Interviewer: The target is an LVIVD repeat-containing protein from Bacteroidota, possibly a single domain of it.

Target sequence: MKKNYILVLAGLAIAFSSCNQANLKRDAVWVPVYKDKTEARVILNLPAQQVRSGGKIYAYGNYIFQLEQNQGIHVYRLDDKKPVPVKFIQVYGAQEIAIKDNLIYTNNFKDIVVLNASNPQEVAVESRIPGAFDMNTFELLPPSKGYFQCIDTTKGMLIGWEKQDNVEAACIY

Starting minibinder: MKNKKLLKRIKKVLDKMKKEGESNVMNILYEPLKYLYRDYGKGKISDEKAEKRFKEILKLIKK

This is the structural model for those sequences.
């Protein structure tokens, strides 16, 4: 409450003229979470995970797939019309999925990745088209407006955001 | 040197995808193909790289 008076009203234009505000410690700041670049490209079949911020659901055969944006795909088997969580397919940077002919089409950041899901509980990478997406079309912004620590791509691949108090923030959304 | 035949082929596929409003697979593949058309048309991608990328995307569309 006491720090509310240090609100920056304008967007990027004021940021050019207010360099000293970039050094202020602030509350409710979005801090980027990074993953090592080599690890971020690996696609894994993991045990079922808790849904955190579940996305769109896709039914295919006796299975259901649910996107967990930026993290991967939840896999459920239908047992007597009830979905039972069976696996999680880790695909960092995933934003969309599509399913056709036992193939899952998704993205791993800028790459198209096609997963063979003939066995949905143990998918395999069938093909990858590197750099098929233009990252300039995807702005990687925090979940909500406010101050955030600016993204530093030298620290790895951005896989999410955490909210922290009493930290410096130079960027505003 | 841009290959005008390749550009025309890419455009034809893009127009077909837009008109037909096909599966979710087509929606995922539309933007990569659109970026290819733009960048190849601007001379940012060699003929060889553009043809390879186009064939890769076409193979996925025909699945």
């Amino acid at each position: 409450m006491k720090k509310n008076y240090i609100l920056v009203l304008a967007g990027l234009a004021i940021a050019f003229s207010s360099c000293n505000q970039a050094n202020l410690k602030r509350d409710a700041v979005w801090v980027p979470v990074y993953k090592d670049k080599t690890e971020a490209r690996v696609i894994l079949n993991l045990p079922a995970q808790q849904v955190r911020s579940g996305g769109k659901i896709y039914a295919y055969g006796n299975y259901i797939f649910q996107l967990e944006q930026n993290q991967g795909i939840h896999v459920y088997r239908l047992d007597d019309k009830k979905p039972v969580p069976v696996k999680f397919i880790q695909v960092y940077g995933a934003q969309e999925i599509a399913i056709k002919d036992n193939l899952i089409y998704t993205n791993n950041f800028k790459d198209i990745v096609v997963l063979n899901a003939s066995n949905p509980q143990e998918v395999a990478v069938e093909s990858r088209i590197p750099g098929a997406f233009d990252m300039n079309t995807f702005e990687l912004l925090p979940p909500s407006k406010g101050y955030f620590q600016c993204i530093d791509t030298t620290k790895g691949m951005l896989i999410g955001w955490e909210k922290q108090d009493n930290v410096e923030a130079a960027c505003i959304y | 040197m841009k290959n005008k035949k390749l550009l025309k082929r890419i455009k034809k596929v893009l127009d077909k995808m837009k008109k037909e409003g096909e599966s979710n697979v087509m929606n995922i593949l539309y933007e990569p193909l659109k970026y290819l058309y733009r960048d190849y048309g601007k001379g940012k991608i060699s003929d060889e790289k553009a043809e390879k990328r186009f064939k890769e995307i076409l193979k996925l569309i025909k699945k």

Designer: Every structure here is predicted, and every binding outcome is inferred from those predictions without measurement.

Interviewer: The first variant is Arg38→Ile, in the binder's second helix, where the arginine forms a salt bridge with the target's Asp134. What happens?

Designer: It is predicted to be harmless. Ile38 makes no lasting contact, and the binder's Tyr35 slips off the target's Phe133. The salt bridge appears dispensable, so the starting design remains the incumbent.

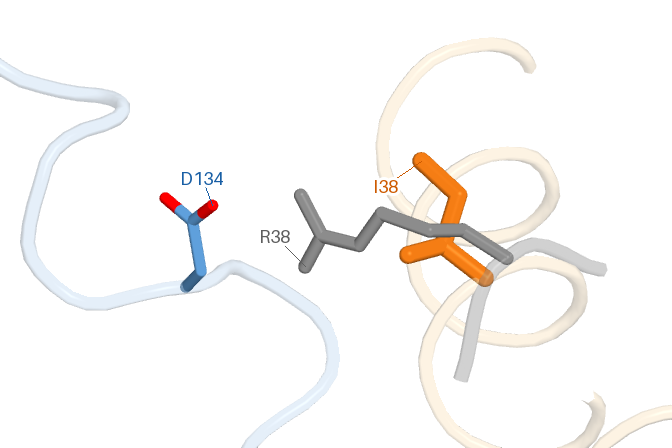
Arg38→Ile beside Asp134, with the old side chain gray, the new one orange and target residues blue. In every panel, a dashed line is a polar contact in that particular model; a bond that most other predictions lack is treated as absent in the text.

Interviewer: What about Leu29→Met? That leucine, also in helix 2, only grazes the target's Ile112.

Designer: The variant is predicted to bind worse and cannot be placed reliably on the target. So light a contact doesn't explain that, and we keep leucine.

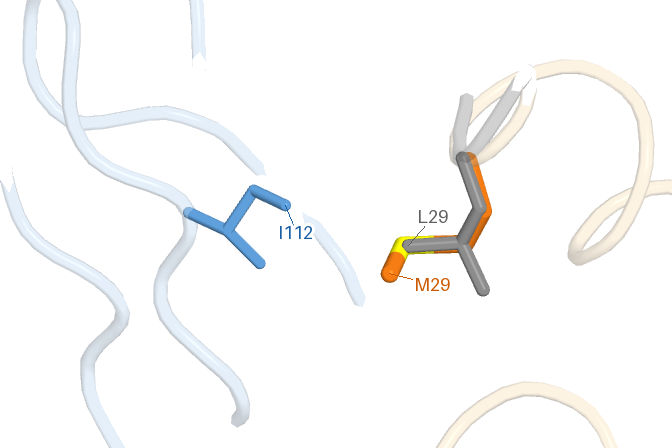
Leu29→Met near the target's Ile112.

Interviewer: Next is Pro32→Ser + Glu56→Thr + Leu60→Ala. Pro32 rests on the target's Ile112, Ala132 and Phe133. In helix 3, Glu56 touches its Ile129, and Leu60 its Tyr105, Val114 and Ile129.

Designer: A predicted loss, with the docking left uncertain. Shrinking Leu60 and making position 32 polar could both weaken hydrophobic packing, but the edits can't be judged separately.

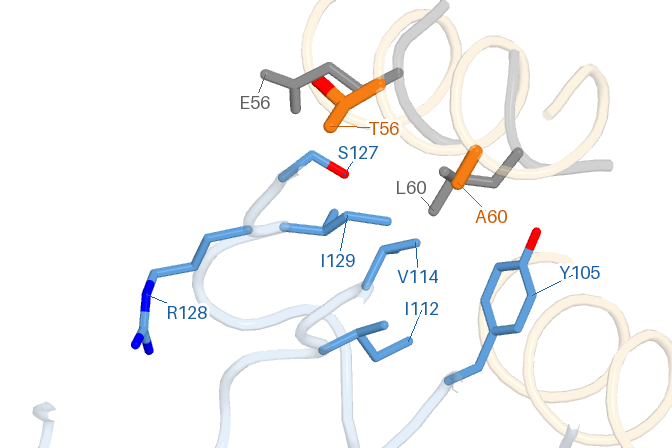
Leu60→Ala and Glu56→Thr, with target residues including Tyr105, Val114 and Ile129.

Interviewer: And Arg38→Leu + Arg53→Glu? Arg38 pairs with the target's Asp134, while Arg53, in helix 3, lies against its Ile129 and hydrogen-bonds to its Pro130 backbone.

Designer: The modelled interface deteriorates, and no trustworthy binding position emerges. Since position 38 tolerated isoleucine, I suspect Glu53, which cannot donate that hydrogen bond, though neither edit is isolated.

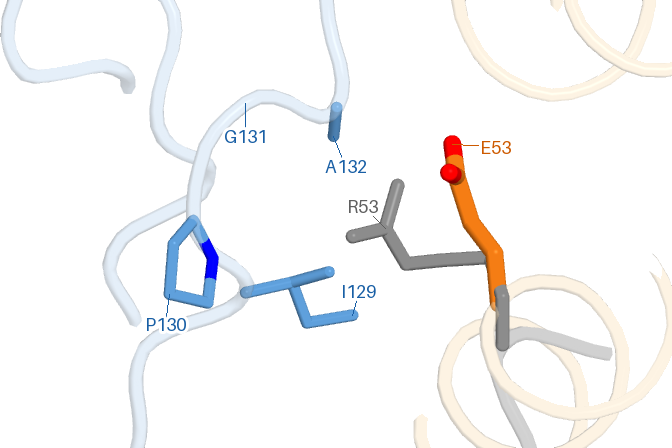
Arg53→Glu beside the target's Ile129, Pro130, Gly131 and Ala132.

Interviewer: How does Pro32→Leu fare, where proline meets the target's Ile112, Ala132 and Phe133?

Designer: It is predicted to be very harmful, and the binder finds no convincing placement. Leucine suits the greasy surroundings chemically, but may be too bulky for the space the compact proline fills.

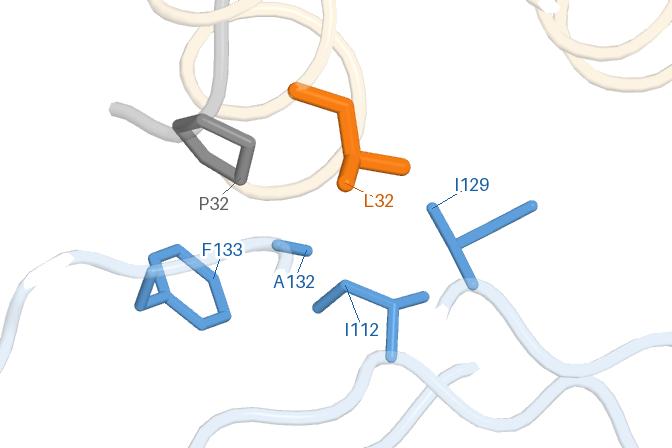
Pro32→Leu among the target's Ile112, Ile129, Ala132 and Phe133.

Interviewer: Then comes Glu31→Lys + Glu56→Gln. Glu31, in helix 2, has no regular partner, and Glu56 leans on the target's Ile129.

Designer: This is predicted to bind better and becomes the incumbent. Lys31 forms a salt bridge with the target's Glu96, and Gln56 keeps the Ile129 contact. The binder's Arg53 trades its Pro130 hydrogen bond for packing on Ala132. Turning an acid into a base near Glu96 is a plausible reason, but removing the charge at 56 may contribute.

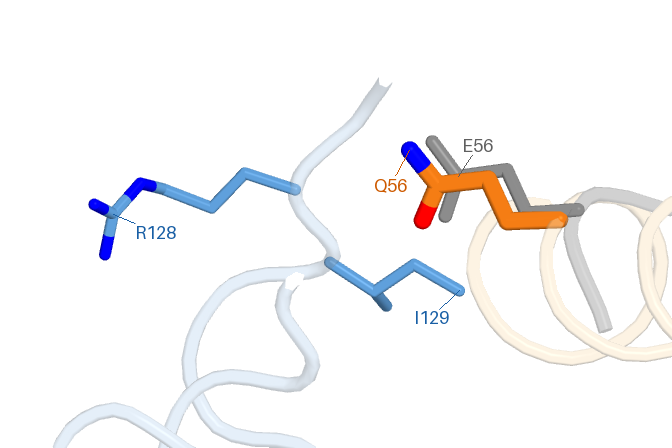
Glu56→Gln beside the target's Arg128 and Ile129.

Interviewer: Consider Val25→Ile + Lys63→Phe. Val25, in helix 2, sits against the target's Lys100 and Tyr105, and the terminal Lys63 now just brushes Tyr105.

Designer: Together they give a predicted loss. Ile25 keeps the same partners and Phe63 finds none. The binder's Arg53 regains its Pro130 bond, but its Ile28 loses the target's Ile97 and Ala98. The larger residue at 25 may nudge the helix, or the tail may miss its charge.

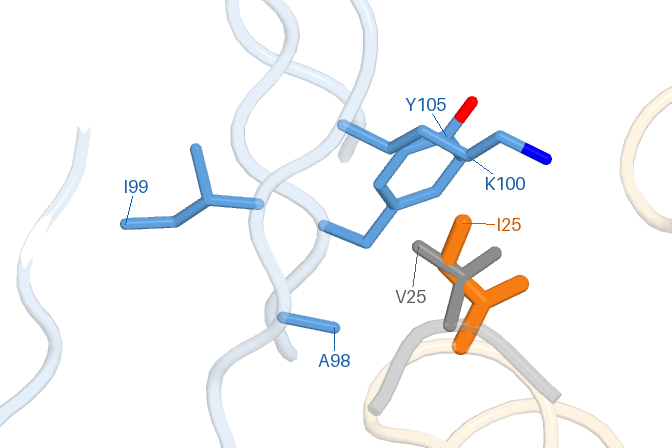
Val25→Ile with the target's Ala98, Ile99, Lys100 and Tyr105.

Interviewer: What does Ile28→Phe do? In the incumbent, this helix 2 isoleucine contacts the target's Glu96, Ile97, Ala98, Tyr105 and Thr106.

Designer: The modelled interface improves greatly, making this the new incumbent. Phe28 gives up Ile97, keeps the rest and reaches Ile112 and Phe133. The broad ring probably fills a hydrophobic space that isoleucine left partly empty, spanning the target's strands and its Phe133 loop.

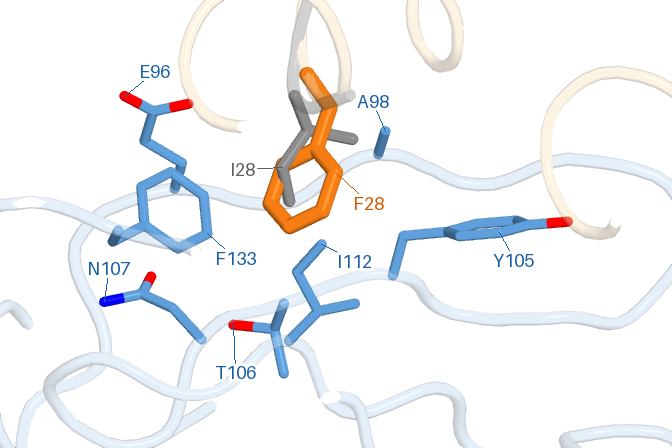
Ile28→Phe amid target residues including Tyr105, Ile112 and Phe133.

Interviewer: Lys19→Glu reverses a charge in helix 1, at a residue with no stable target contact.

Designer: Predicted binding is essentially unchanged. Glu19 also stays clear of the target, which is presumably why, and the incumbent stands.

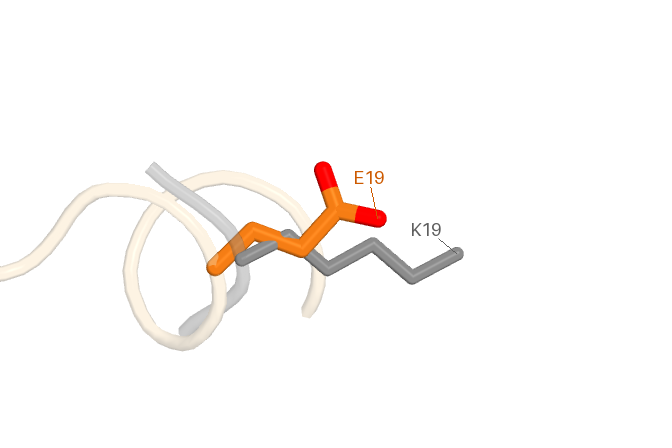
Lys19→Glu, with no target residue near enough to draw.

Interviewer: Now Asn24→Leu + Leu29→Phe + Arg53→Lys. Asn24, in helix 2, touches the target's Ala98 and hydrogen-bonds to its Ile99 backbone. Leu29 skims Ile112, and Arg53 now bonds to the Gly131 backbone and rests on Ala132.

Designer: That is predicted to bind far worse. Leu24 contacts Tyr58 and Ala98 but loses the hydrogen bond, Phe29 meets Tyr105 and Ile112, and Lys53 bonds to the Pro130 and Gly131 backbones. Meanwhile the binder's Leu60 leaves Tyr105. Phe29 may be crowding it out, though any of the edits could be responsible.

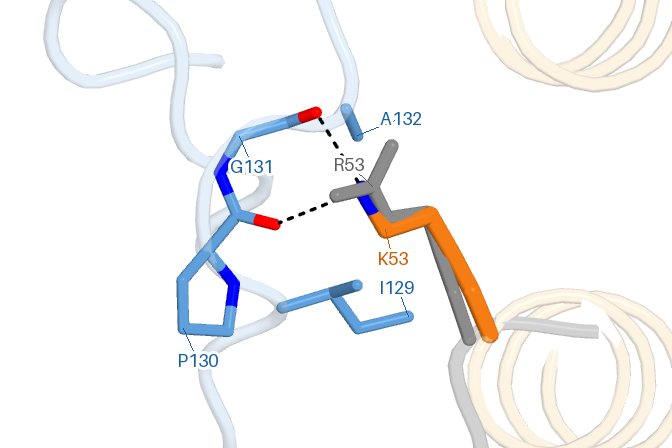
Arg53→Lys along the target's Ile129, Pro130, Gly131 and Ala132.

Interviewer: And Pro32→Ala + Lys63→Arg? Pro32 still sits on the target's Ile112, Ala132 and Phe133, and residue 63 has a backbone hydrogen bond involving the target's Lys100.

Designer: The pair is predicted to be neutral and isn't kept. Ala32 only grazes Ile112 and Ala132, while Arg63 lies on Leu103 and forms a salt bridge with Glu126. The target's Ala98 also shifts from the binder's Asn24 and Phe28 to Val25. A small residue seems acceptable at 32, although opposing effects could be cancelling.

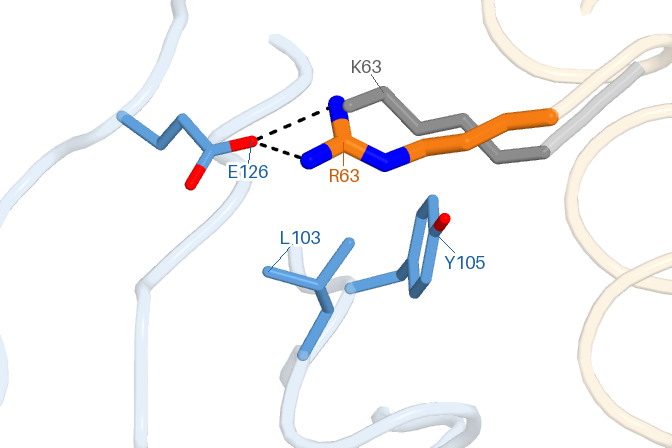
Lys63→Arg with the target's Leu103, Tyr105 and Glu126.

Interviewer: What about Phe28→Met, replacing the ring that touches the target's Glu96, Ala98, Tyr105, Thr106, Ile112 and Phe133?

Designer: It is predicted to be harmful. Met28 keeps those partners except Ile112. Like isoleucine, it is hydrophobic but seemingly fills the site less well than a flat ring, so Phe28 stays.

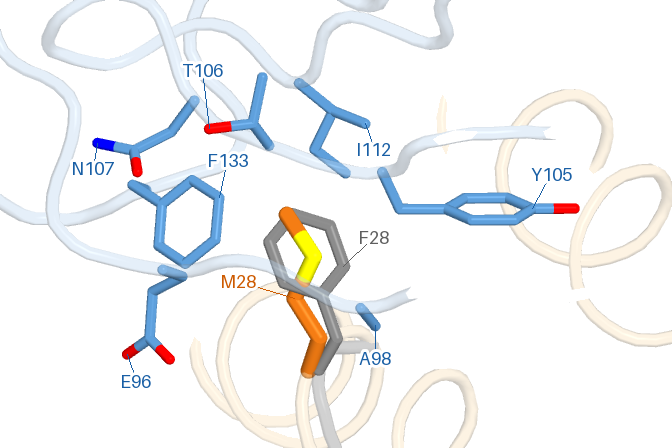
Phe28→Met amid target residues including Tyr105, Ile112 and Phe133.

Interviewer: Arg53→Met changes the residue that bonds to the target's Gly131 backbone and lies over Ala132.

Designer: The modelled interface holds steady, and we keep arginine. Met53 retains the Ala132 contact without the hydrogen bond, suggesting that a long side chain can suffice without a positive charge.

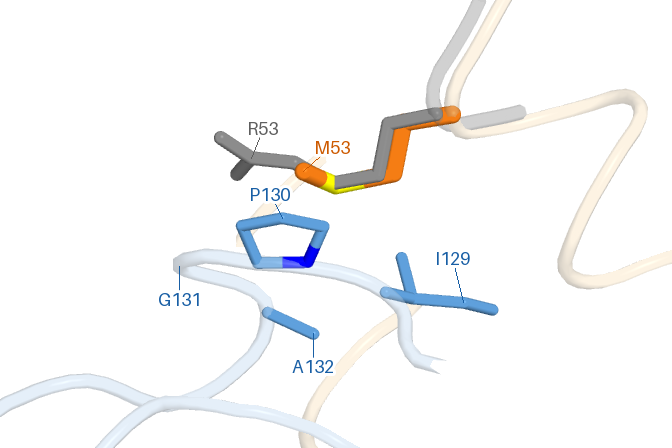
Arg53→Met beside the target's Ile129, Pro130, Gly131 and Ala132.

Interviewer: How about Asn24→Ser + Lys31→Arg? Asn24 engages the target's Ala98 and Ile99 backbone, and Lys31 pairs with its Glu96.

Designer: There is no clear predicted change, so neither is adopted. Ser24 makes only glancing contact with Ala98 and Ile99, Arg31 preserves the salt bridge, and the binder's Lys63 settles on Leu103. Either base appears to serve at 31.

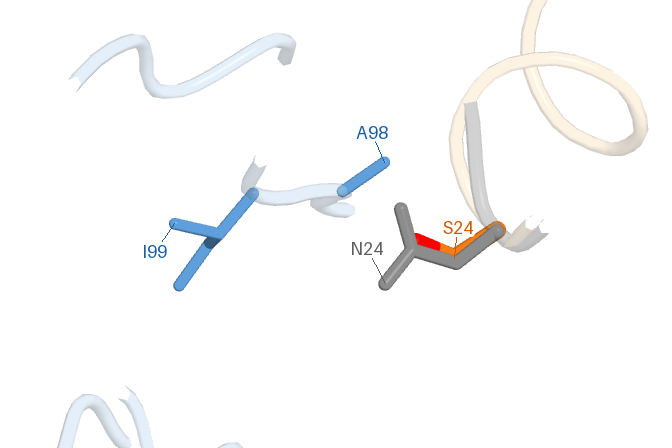
Asn24→Ser near the target's Ala98 and Ile99.

Interviewer: Take Met1→Gly + Asn24→Asp + Lys63→Arg. Met1 has no target partner, Asn24 touches the target's Ala98 and bonds to Ile99, and residue 63 has its backbone bond with the target's Lys100.

Designer: A predicted gain, and all three edits enter the incumbent. Gly1 stays off the target, Asp24 keeps Ala98 without the hydrogen bond, and Arg63 again reaches Leu103 and Glu126. That salt bridge may help, but it brought no net predicted gain alongside Ala32, so I can't credit it alone.

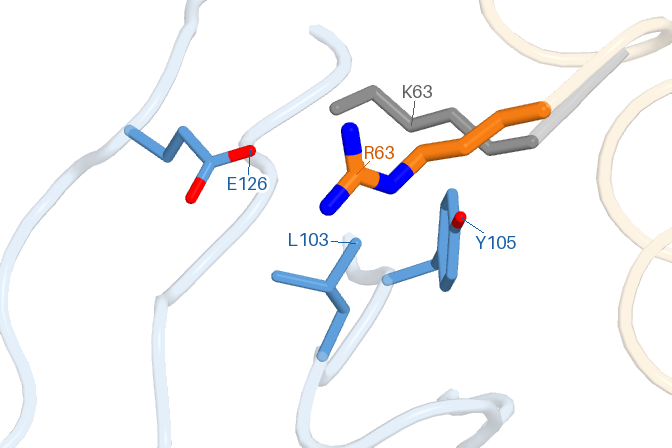
Lys63→Arg beside the target's Leu103, Tyr105 and Glu126.

Interviewer: Next is Ser23→Asp + Ile57→Leu + Lys62→Asn. Ser23, in a loop, and Lys62, in helix 3, have no consistent contacts. Ile57, in the same helix, lightly touches the target's Ile112 and Ile129.

Designer: This is predicted to bind about as well as the incumbent, which stays. Asp23 forms a salt bridge with the target's Lys100, Leu57 packs against Ile129, and Asn62 remains unengaged. The added contacts bring no evident benefit.

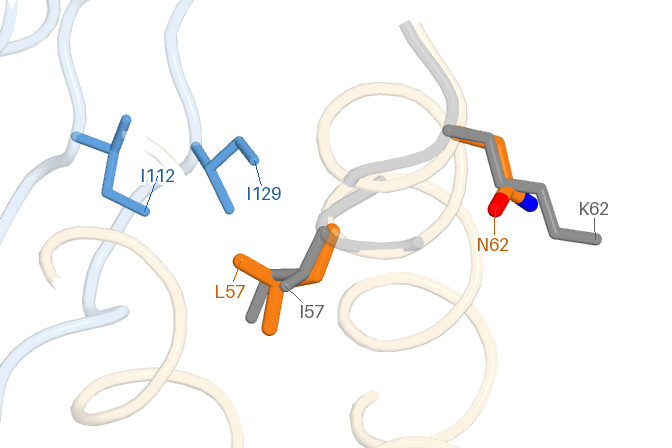
Ile57→Leu and Lys62→Asn, with the target's Ile112 and Ile129.

Interviewer: And Lys8→Arg + Ser23→Asp? Neither Lys8, in helix 1, nor Ser23 holds on to the target.

Designer: They are predicted to be harmless, but aren't carried forward. Arg8 contacts nothing on the target, and Asp23 again pairs with Lys100. A salt bridge at the rim may barely repay the cost of taking its charges away from water.

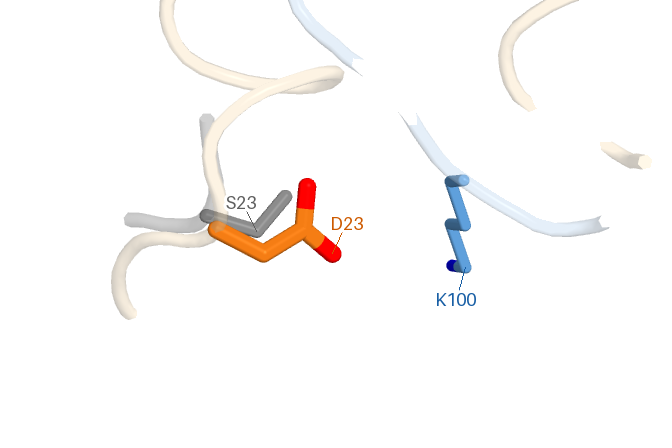
Ser23→Asp with the target's Lys100.

Interviewer: What of Arg53→Ser, again replacing the contacts with the target's Gly131 backbone and Ala132?

Designer: The modelled interface deteriorates, so arginine remains. Ser53 loses touch with the target, and the binder's Lys31 loses its bridge to Glu96. Given that methionine was tolerated, serine is probably too short to brace this loop.

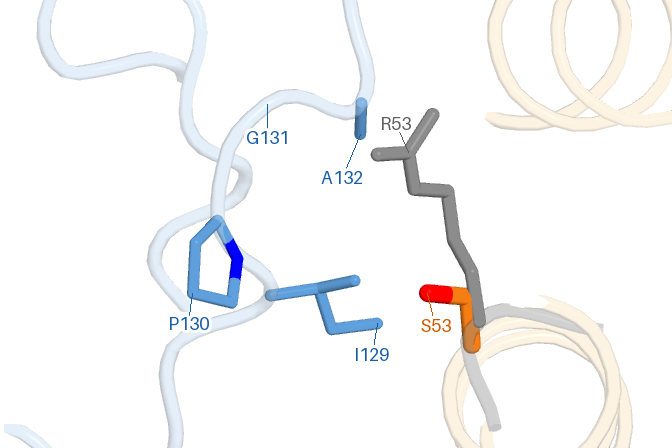
Arg53→Ser beside the target's Ile129, Pro130, Gly131 and Ala132.

Interviewer: Then Ile57→Leu + Lys59→Ala, both in helix 3. Ile57 brushes the target's Ile112 and Ile129, and Lys59 has no settled partner.

Designer: Predicted binding stays level. Leu57 again rests on Ile129, and Ala59 makes no contact. The two similar hydrophobic residues look interchangeable at 57, and the incumbent is retained.

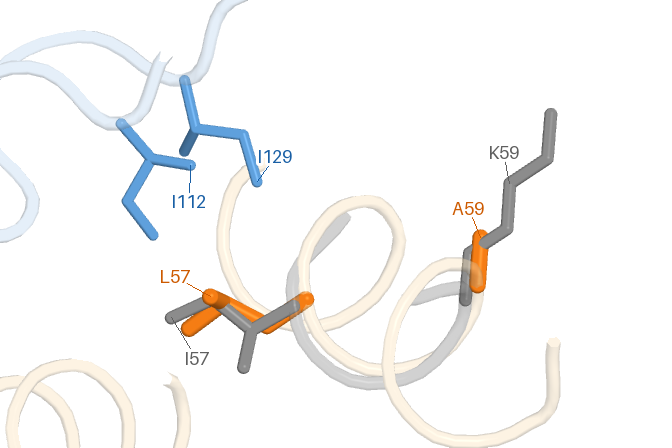
Ile57→Leu and Lys59→Ala, with the target's Ile112 and Ile129.

Interviewer: Which design is best overall?

Designer: The one carrying Met1→Gly + Asn24→Asp + Ile28→Phe + Glu31→Lys + Glu56→Gln + Lys63→Arg. It is predicted to bind far better than the start, with a confidently modelled interface.

Final sequence: GKNKKLLKRIKKVLDKMKKEGESDVMNFLYKPLKYLYRDYGKGKISDEKAEKRFKQILKLIKR

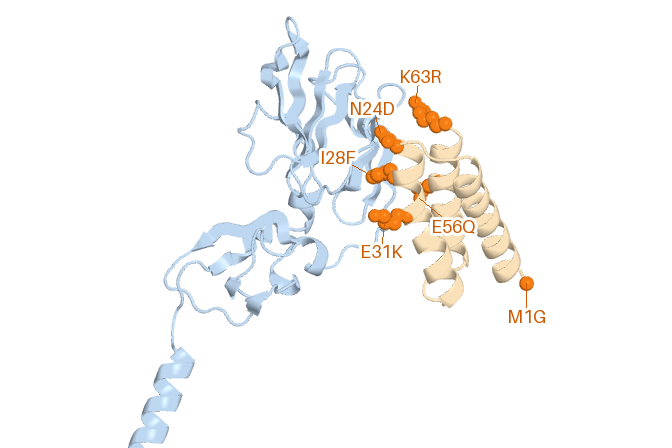
The final complex, with the target pale blue, the binder pale orange and side chains that differ from the start as orange spheres.

Interviewer: So what does this target want from a binder?

Designer: The predictions favor hydrophobic packing from helices 2 and 3 onto the target's Tyr105, Ile112, Val114, Ile129 and Phe133. The clearest preference is phenylalanine at binder position 28, over isoleucine or methionine. They also favor a compact residue at 32 and a long one, arginine or methionine, at 53 against Ala132. Val25, Tyr35, Gln56 and Leu60 complete the packing, though none was varied alone.

Around the edge, they favor a base at 31 facing the target's Glu96, arginine at 63 facing Glu126, and a small polar residue at 24, all on evidence from combined edits. Salt bridges from 23 and 38 appear optional. The edits to avoid, by these predictions, are leucine at 32, methionine at 29 and serine at 53. Less certainly, they also disfavor phenylalanine at 29, glutamate at 53 and shrinking Leu60.